# Fitting a minibinder to a Flavobacteriaceae β-barrel protein

How can a small protein hold on to a surface where greasy side chains, charged groups and exposed backbone lie side by side? Nonpolar groups favor burial, while polar groups need new partners for the water they give up. That is the problem posed by this site, a patch of strands and loops on an outer membrane protein beta-barrel domain-containing protein from Flavobacteriaceae.

Target sequence, possibly one domain of the protein: MKNILLFLFGLFYATTFAQTHYAGQYSLGLNYGFVNSGTNYNINVQKLIGNKFFGMRADLDLLKQDYSLAFFGATKYQGNFNSKRVGIAATYSLEKVIPHPFYLQLYIGGIYSNEDLKNFDLPEGAMPSYNRNNFGAYGGTELEFVLFPALSFTGGLKYQNIFKSTIDKEIIFGQVGIKINF

Starting binder, a 74-residue minibinder: DEIELYAEVDYDEELNTIVIRVQADDLSEEELAAIRALYEELAEDYPGAKLNIVYVPENGFFYQRPKKLKLKKV

This is the structural model for those sequences.
Amino acid sequence: MKNILLFLFGLFYATTFAQTHYAGQYSLGLNYGFVNSGTNYNINVQKLIGNKFFGMRADLDLLKQDYSLAFFGATKYQGNFNSKRVGIAATYSLEKVIPHPFYLQLYIGGIYSNEDLKNFDLPEGAMPSYNRNNFGAYGGTELEFVLFPALSFTGGLKYQNIFKSTIDKEIIFGQVGIKINF
Amino acid sequence: DEIELYAEVDYDEELNTIVIRVQADDLSEEELAAIRALYEELAEDYPGAKLNIVYVPENGFFYQRPKKLKLKKV
Repeated sequence: MKNILLFLFGLFYATTFAQTHYAGQYSLGLNYGFVNSGTNYNINVQKLIGNKFFGMRADLDLLKQDYSLAFFGATKYQGNFNSKRVGIAATYSLEKVIPHPFYLQLYIGGIYSNEDLKNFDLPEGAMPSYNRNNFGAYGGTELEFVLFPALSFTGGLKYQNIFKSTIDKEIIFGQVGIKINF
Repeated sequence: DEIELYAEVDYDEELNTIVIRVQADDLSEEELAAIRALYEELAEDYPGAKLNIVYVPENGFFYQRPKKLKLKKV
């Protein structure tokens, strides 16, 4: 038992000195976000390409938002707005700007959104419930705090512009989470 | 003789809906009347257009702020 634990600790300790950001590295990110009138859940995957500064990422974002809607009077109605968004972005690391254990990344890309609005108790002349797809652009920043070579905390701001969205045409929101590097 | 709001006016052609996204938790009756007057003016160009007022919270830390809009007092 002691020898196995010492071996595993030694192996883990050796990985602590491994480079955390290198060419060809994969990352899996899991984030929770605060959006206007709701919450966001995010999964992303990233690969560093060619060197440690440039990469590509794919994002899956789920947004669940409850908006207050009005039409011809003071009466407000609740609209449940749920969207599922898939994005692909180029990434660039600003490693020279901020020292380890921090890493700062920028990303910009295209995004595709399925939007579902459910209105309750629709009045005459109100906008109907709908489900549709829209294209957009997105980008953001991600600050990474490295705990171990394979594991980091992340925080960041994300901008999404969904070109023809009725409800969430342009939004900025924050995300926090973890990142697993391998 | 004008009312100022942080708002954005948009048109959704698939839904034939005039959308007014307002950065406010509530609107006064005077503000609602001004918005209705704006809608009636805009709807002249869009037959059968619906109206949708979307309330964007005033303390939306991470939301892009709509531009200032000046409306005629009704």

All structures and effects here come from computation, with nothing measured by experiment. Each trial mutates the current lead, initially the starting binder, and its mutations are carried forward only if the variant improves on that lead.

## Trial 1: D26N and F62L

With the loop mutations D26N and F62L, the modelled interaction stays about the same. The binder's D26 forms a salt bridge with target K76, which asparagine replaces with a hydrogen bond. Binder F62 rests against target L157 and F173, whereas leucine only grazes target I172. The neighboring binder residue Y63 gains contact with I172, which may compensate. The starting binder remains the current lead.

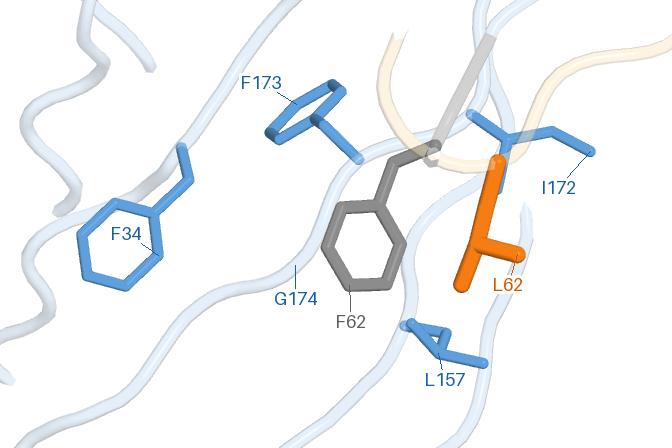
F62L near target L157, I172 and F173, with the old side chain in gray, the new one in orange and target residues in blue. The close-ups each come from a single predicted structure, whose polar contacts are dashed; a bond that most other predictions lack is treated as absent in the text.

## Trial 2: D10E, D12E, L15R and Y39F

Combining D10E, D12E, L15R and Y39F makes the modelled interaction much weaker. The variant cannot be placed reliably, so only the old contacts are known. On the binder's first strand, D10 pairs with target K169, while D12 pairs with target R132 and hydrogen-bonds to T166. Binder L15 lies against target M127 and Y130, and binder Y39 against target F72. Longer acids might misalign the salt bridges, and arginine brings charge to a largely nonpolar spot.

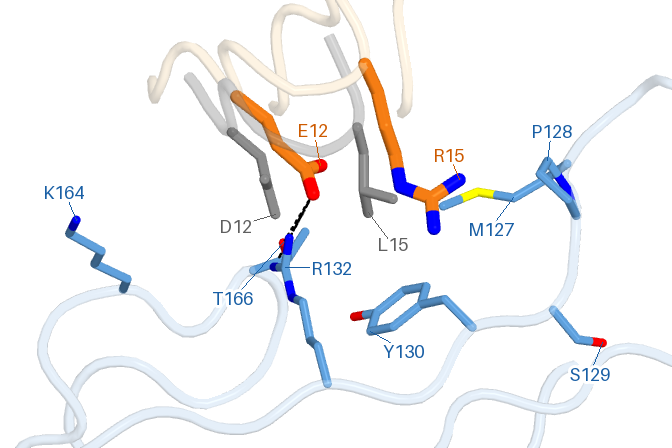
L15R and D12E with target M127, Y130, R132 and T166.

## Trial 3: D12N, D26A, I53V and Q64M

The set D12N, D26A, I53V and Q64M sharply weakens the modelled interaction and leaves the binding geometry uncertain. It removes the binder charges that pair with target R132 and K76. It also shortens I53, which lies against target A70 from the binder's third strand, and replaces Q64, a loop residue touching target E170. Lost charge pairing is a plausible cause, though no mutation is isolated.

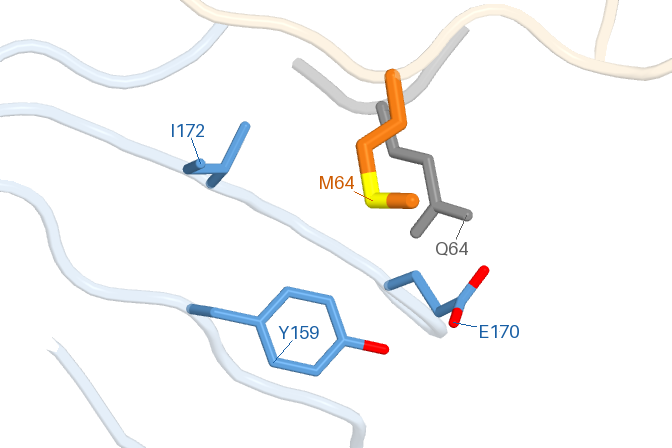
Q64M beside target Y159, E170 and I172.

## Trial 4: D12N, L32M, Y55F and Q64E

When D12N accompanies L32M, Y55F and Q64E, the modelled interaction is far weaker, with no trustworthy complex to inspect. In the current lead, the helix residue L32 touches target A74, and the strand residue Y55 covers target S68, A70 and K76. Q64E could set an acid beside target E170. The mutation shared with the previous trial is D12N, which casts some suspicion on losing that charge.

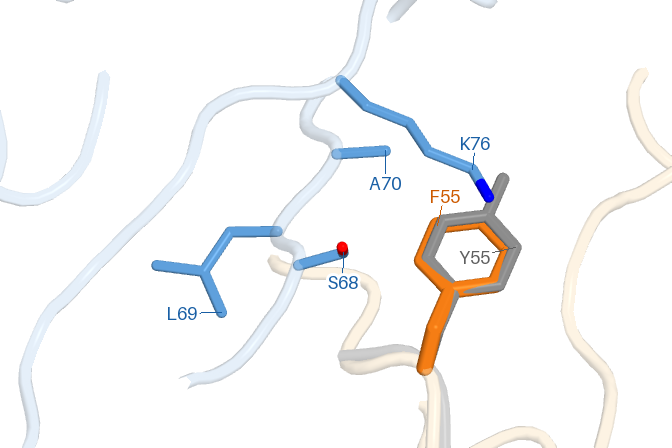
Y55F with target S68, L69, A70 and K76.

## Trial 5: D12S and L32I

D12S and L32I together give a weaker modelled interaction. Isoleucine preserves the binder helix's contact with target A74. Serine, short and uncharged, only brushes target R132 and T166, where aspartate makes a salt bridge and a hydrogen bond. Position 12 is therefore the likelier source of the loss.

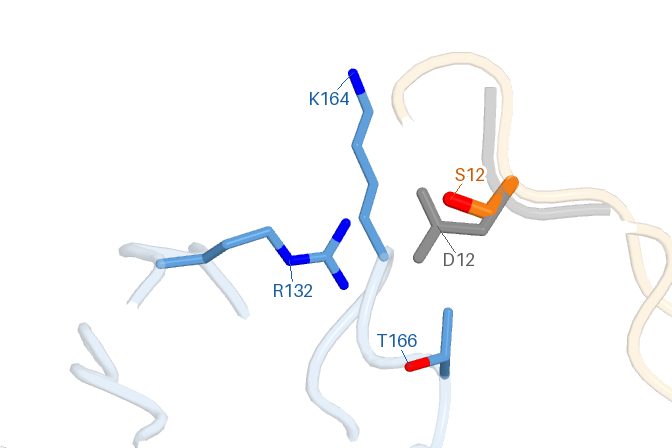
D12S near target R132, K164 and T166.

## Trial 6: D12L and L32I

Pairing D12L with L32I weakens the modelled interaction greatly, and the binder's placement becomes doubtful. This variant differs from the previous one only at binder position 12, so in this background leucine fares worse than serine. Presumably a hydrocarbon side chain crowds target R132 and T166 while offering neither a polar partner.

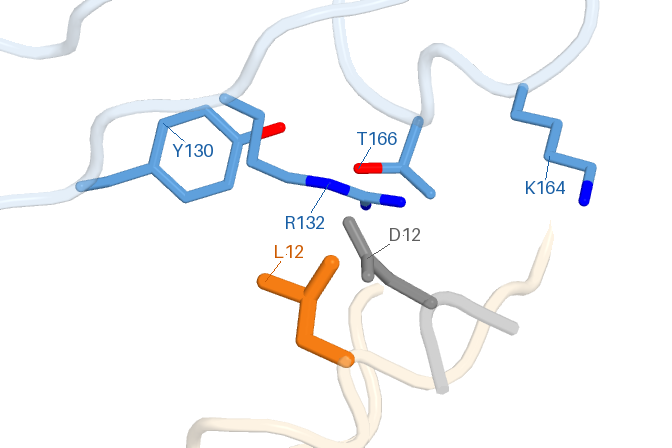
D12L with target Y130, R132, K164 and T166.

## Trial 7: D12E and L51S

The modelled interaction gets weaker with D12E and L51S. Glutamate keeps the salt bridge to target R132 but loses the hydrogen bond to T166. On the binder's third strand, serine gives up leucine's contact with target F71 and F72 and gains a backbone hydrogen bond to target G125. Binder N52 newly bonds to the backbone of target M127, and binder I53 reaches F72, but these gains apparently fall short.

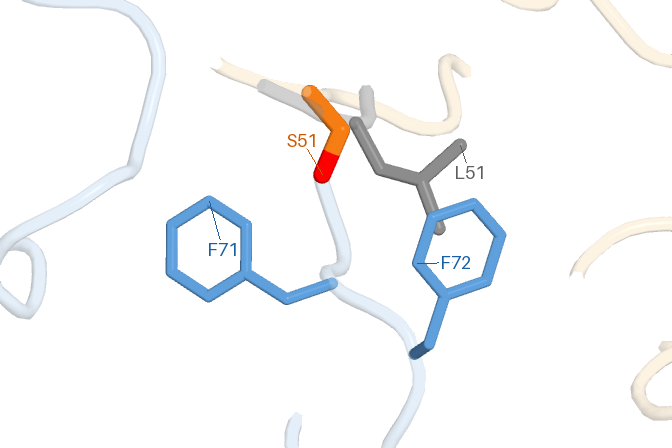
L51S beside target F71 and F72.

## Trial 8: I20F, V56H, F61I and R65P

Introducing I20F, V56H, F61I and R65P makes the modelled interaction stronger. On the binder's third strand, V56 scarcely reaches target N36. Histidine instead lies against target Y67 and hydrogen-bonds to the backbone of I167, a dual role suited to a polar ring. Binder I61 gains a backbone hydrogen bond to target N36, while positions 20 and 65 have no lasting target contact before or after.

H56 offers an appealing explanation, but the credit belongs to the group. All four mutations enter the current lead.

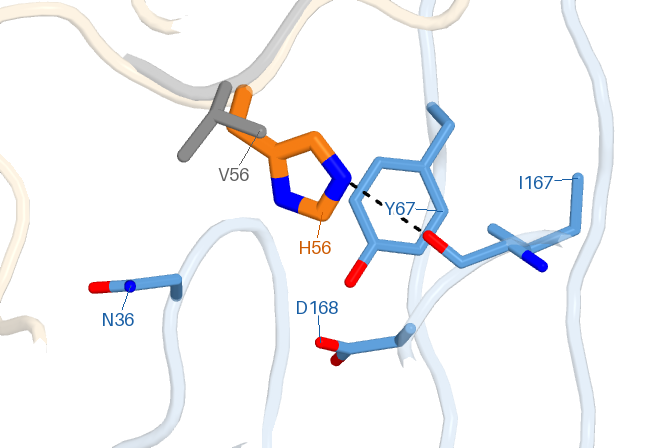
V56H among target N36, Y67, I167 and D168.

## Trial 9: Y55V and H56Q

Y55V with H56Q yields a weaker modelled interaction. Valine keeps the binder's backbone pairing with target S68 but loses tyrosine's reach to A70 and K76. Glutamine still touches target Y67, yet bonds to target N36 instead of the I167 backbone. Binder R36 also loses its bond to the backbone of target F72. Preserving the strand pairing seems insufficient when the side chains fit less well.

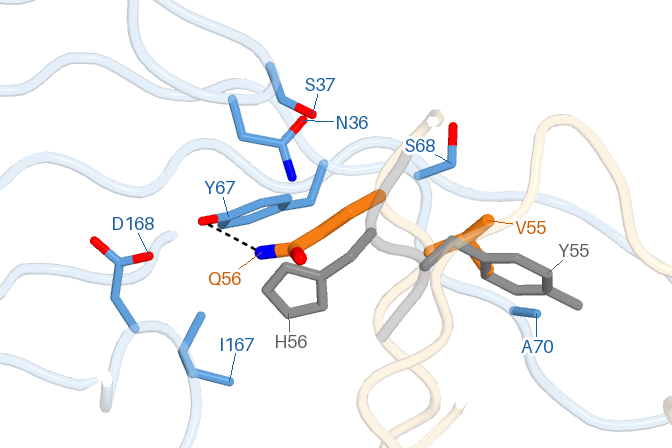
Y55V and H56Q with target N36, Y67, S68, A70 and I167.

## Trial 10: D10E, D12E, L15Y and V54A

Under D10E, D12E, L15Y and V54A, the modelled interaction weakens severely and no dependable arrangement emerges. The binder's acids facing target K169 and R132 grow longer, and a bulky ring replaces the leucine beside target M127 and Y130. Alanine trims binder V54, which nestles against target Y67, L69 and I167. Crowding at one spot and a gap at another could both contribute.

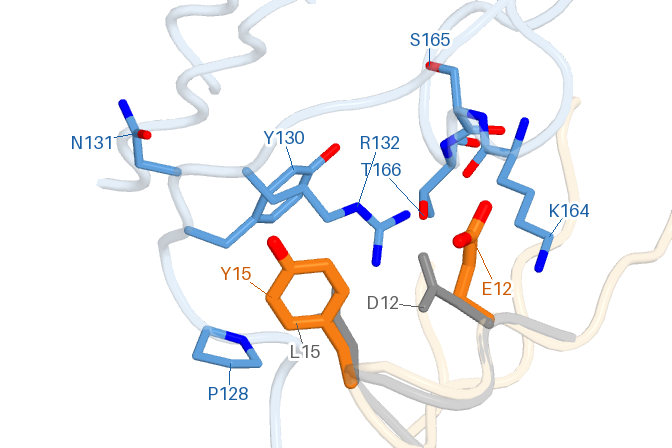
L15Y and D12E near target P128, Y130, R132 and T166, with the variant laid onto the earlier design's pose.

## Trial 11: D12P and L51I

D12P plus L51I leaves the modelled interaction much weaker. Isoleucine still meets target F71 and F72. Proline touches target T166 but makes neither of aspartate's polar interactions, and the nearby salt bridge from binder D10 to target K169 disappears too. Proline lacks a backbone NH and suits strands poorly, so it may disturb the binder's first strand more widely.

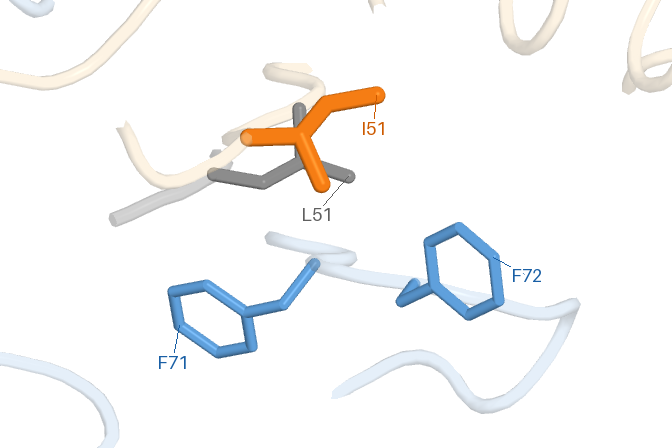
L51I against target F71 and F72.

## Trial 12: F20I, Y55L, H56F and I61F

The mutations F20I, Y55L, H56F and I61F weaken the modelled interaction. Leucine at binder position 55 retains target S68 but loses A70 and K76. Phenylalanine at 56 touches target N36 and Y67, but its ring cannot hydrogen-bond to the I167 backbone. Restoring binder F61 removes the backbone bond to target N36, while position 20 stays out of contact. The result fits a need for more than ring bulk at 56, without proving it.

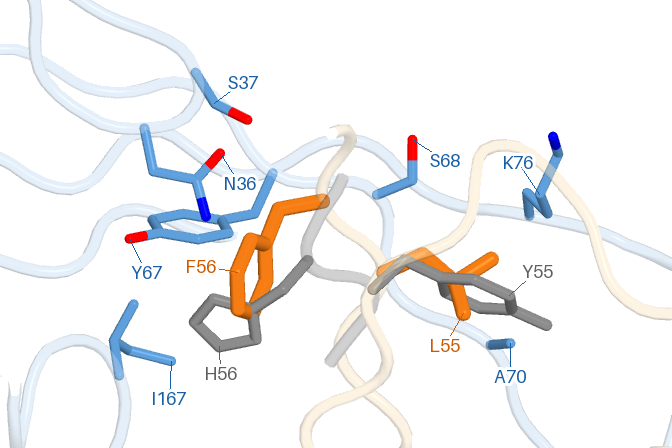
Y55L and H56F with target N36, Y67, S68, A70, K76 and I167.

## Trial 13: D12Y, L32G, L51M and I53N

With D12Y, L32G, L51M and I53N, the modelled interaction becomes far weaker. Tyrosine spreads over target K164, S165 and T166 and bonds to the S165 backbone, but forfeits the R132 salt bridge. Glycine loses target A74 and may loosen the binder's helix. Methionine holds target F72 but not F71, and asparagine keeps the backbone pairing with target A70 while making that spot more polar. The tyrosine's new contacts evidently do not offset the other changes.

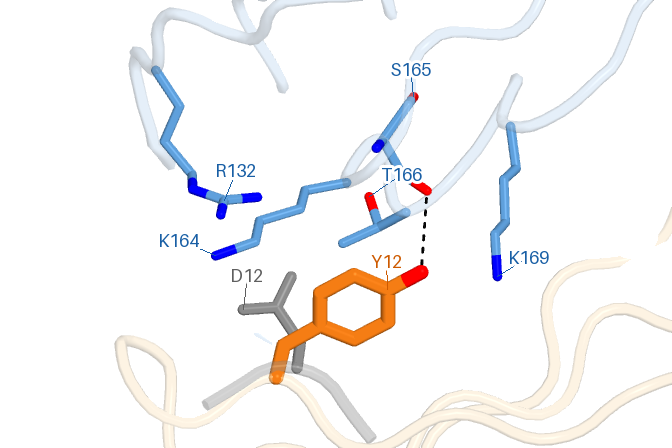
D12Y among target R132, K164, S165 and T166.

## Trial 14: R36V, K50E, N52S and H56N

A large weakening of the modelled interaction follows R36V, K50E, N52S and H56N, and the variant's position is unresolved. Valine cannot reproduce the side-chain hydrogen bond from binder R36 to the backbone of target F72. K50E reverses a charge lying along the target loop from G125 to P128, and N52S shrinks a side chain touching target M127. Asparagine removes the ring beside target Y67. Any of these could matter.

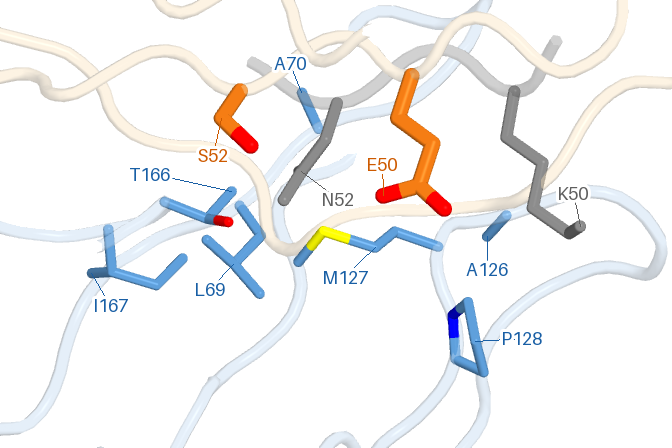
K50E and N52S near target A126, M127 and P128, with the variant laid onto the earlier design's pose.

## Trial 15: Y63P and P66F

After the loop mutations Y63P and P66F, the modelled interaction gets stronger. The direct contacts do not explain why: proline trades tyrosine's contact with target Y159 for a glancing one with I172, and position 66 has no persistent contact in either form.

Elsewhere, binder F62 gains contact with target L157, and binder R21 bonds to the backbone of target S165, although binder E8 now sits near the like-charged target E170. Moving a proline may reshape the loop and seat neighboring residues better. Both mutations join the current lead.

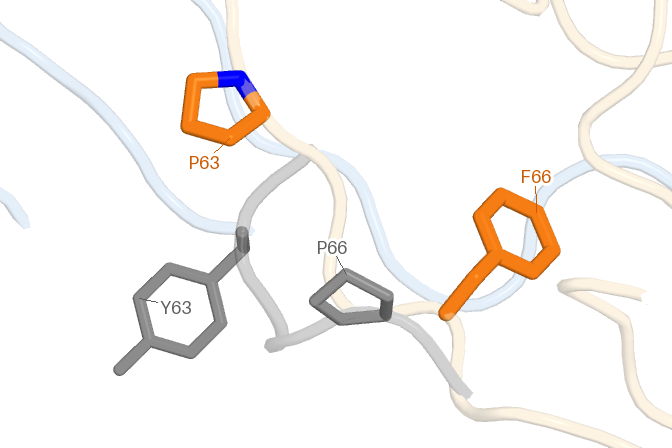
Y63P and P66F, with the old binder laid onto the new pose and no target residue near enough to draw.

## Trial 16: L15M, R21Q, I53M and H56L

L15M, R21Q, I53M and H56L make the modelled interaction much weaker. Methionine at binder position 15 keeps target M127 but loses P128 and Y130, while methionine at 53 preserves the contacts with target A70. On the binder's second strand, glutamine still bonds to the backbone of target T166, but no longer to S165. Leucine at 56 retains target Y67 and loses D168 and the I167 backbone bond. These scattered losses probably add up.

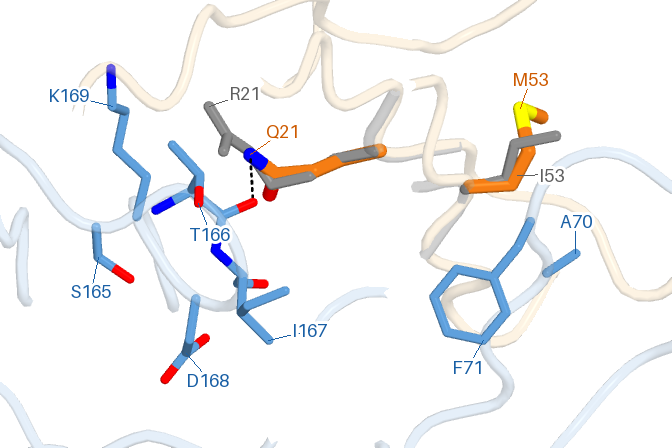
R21Q and I53M with target A70, S165, T166 and K169.

## Trial 17: E8Y, R21F, L51Y and P63F

Placing aromatic rings through E8Y, R21F, L51Y and P63F greatly weakens the modelled interaction. Binder positions 8 and 21 shed their like-charge pairings with target E170 and K169. However, Y8 finds no stable partner, and F21 merely leans on target T166 and I167, without arginine's bonds to the backbone. Binder Y51 keeps target F71 and F72 and adds a backbone bond to G125, while binder F63 skims target I171 and I172.

Binder R36 and H56 also lose their bonds to the target backbone. Relieving repulsion seems not to repay the lost hydrogen bonds.

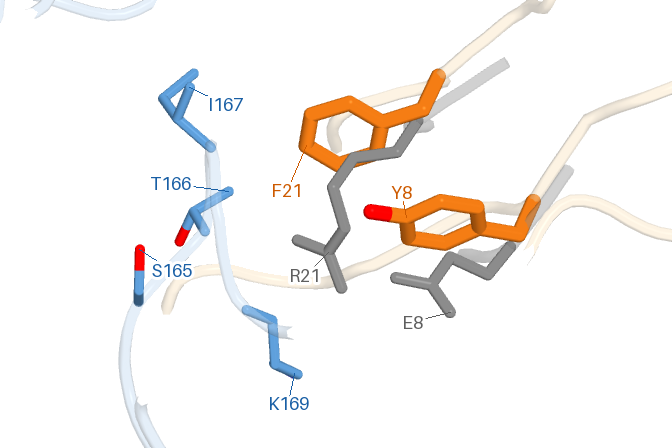
R21F and E8Y with target S165, T166, I167 and K169.

## Trial 18: R21I and F62N

The modelled interaction is far weaker with R21I and F62N. Isoleucine touches target I167 but cannot bond to the S165 and T166 backbone. In the current lead, binder F62 covers target F34, L157, I172, F173 and G174. Asparagine keeps I172 and F173 and bonds to the backbone of F34 and G174, but loses L157. A polar amide may suit this greasy patch less well than phenylalanine or the leucine tolerated earlier, though R21I could account for much of the decline.

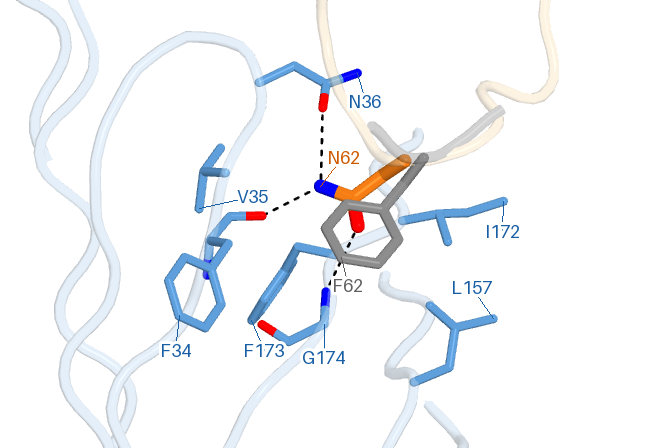
F62N with target F34, N36, L157, I172, F173 and G174.

## What this target wants from a binder

The best design comes from trial 15 and carries I20F, V56H, F61I, Y63P, R65P and P66F. Its modelled interaction is much stronger than the starting binder's, and its interface is predicted with confidence.

Final sequence: DEIELYAEVDYDEELNTIVFRVQADDLSEEELAAIRALYEELAEDYPGAKLNIVYHPENGIFPQPFKKLKLKKV

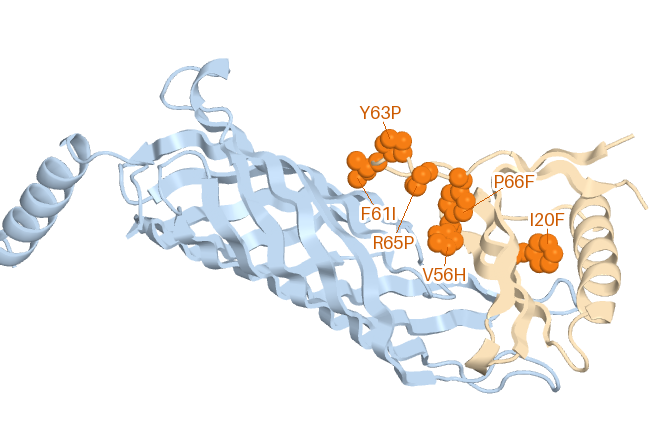
The final complex, with the target in pale blue, the binder in pale orange and side chains that differ from the start as orange spheres.

The predictions favor a binder strand whose backbone pairs with target S68 and A70 through positions 55 and 53. Nonpolar side chains at binder positions 51, 53 and 54 meet target F71, F72, A70 and L69. Tyrosine at 55 reaches target K76, and histidine at 56 combines contact with target Y67 and a hydrogen bond to the I167 backbone.

Around that strand, they favor aspartate at binder position 12 for target R132 and T166, aspartate at 10 for target K169, and leucine at 15 for target M127 and Y130. Arginines at binder positions 21 and 36 supply hydrogen bonds to the target backbone. The binder's last loop sets F62 on the hydrophobic patch around target L157 and F173, followed by prolines at 63 and 65 that may help shape it.

Because mutations come in groups, the case for each position is an inference. The predictions argue most consistently against replacing binder D12, R21 or H56, and against shrinking Y55. Extra bulk or relief of a like-charge pairing appears to be a poor trade when it costs well-placed hydrogen bonds.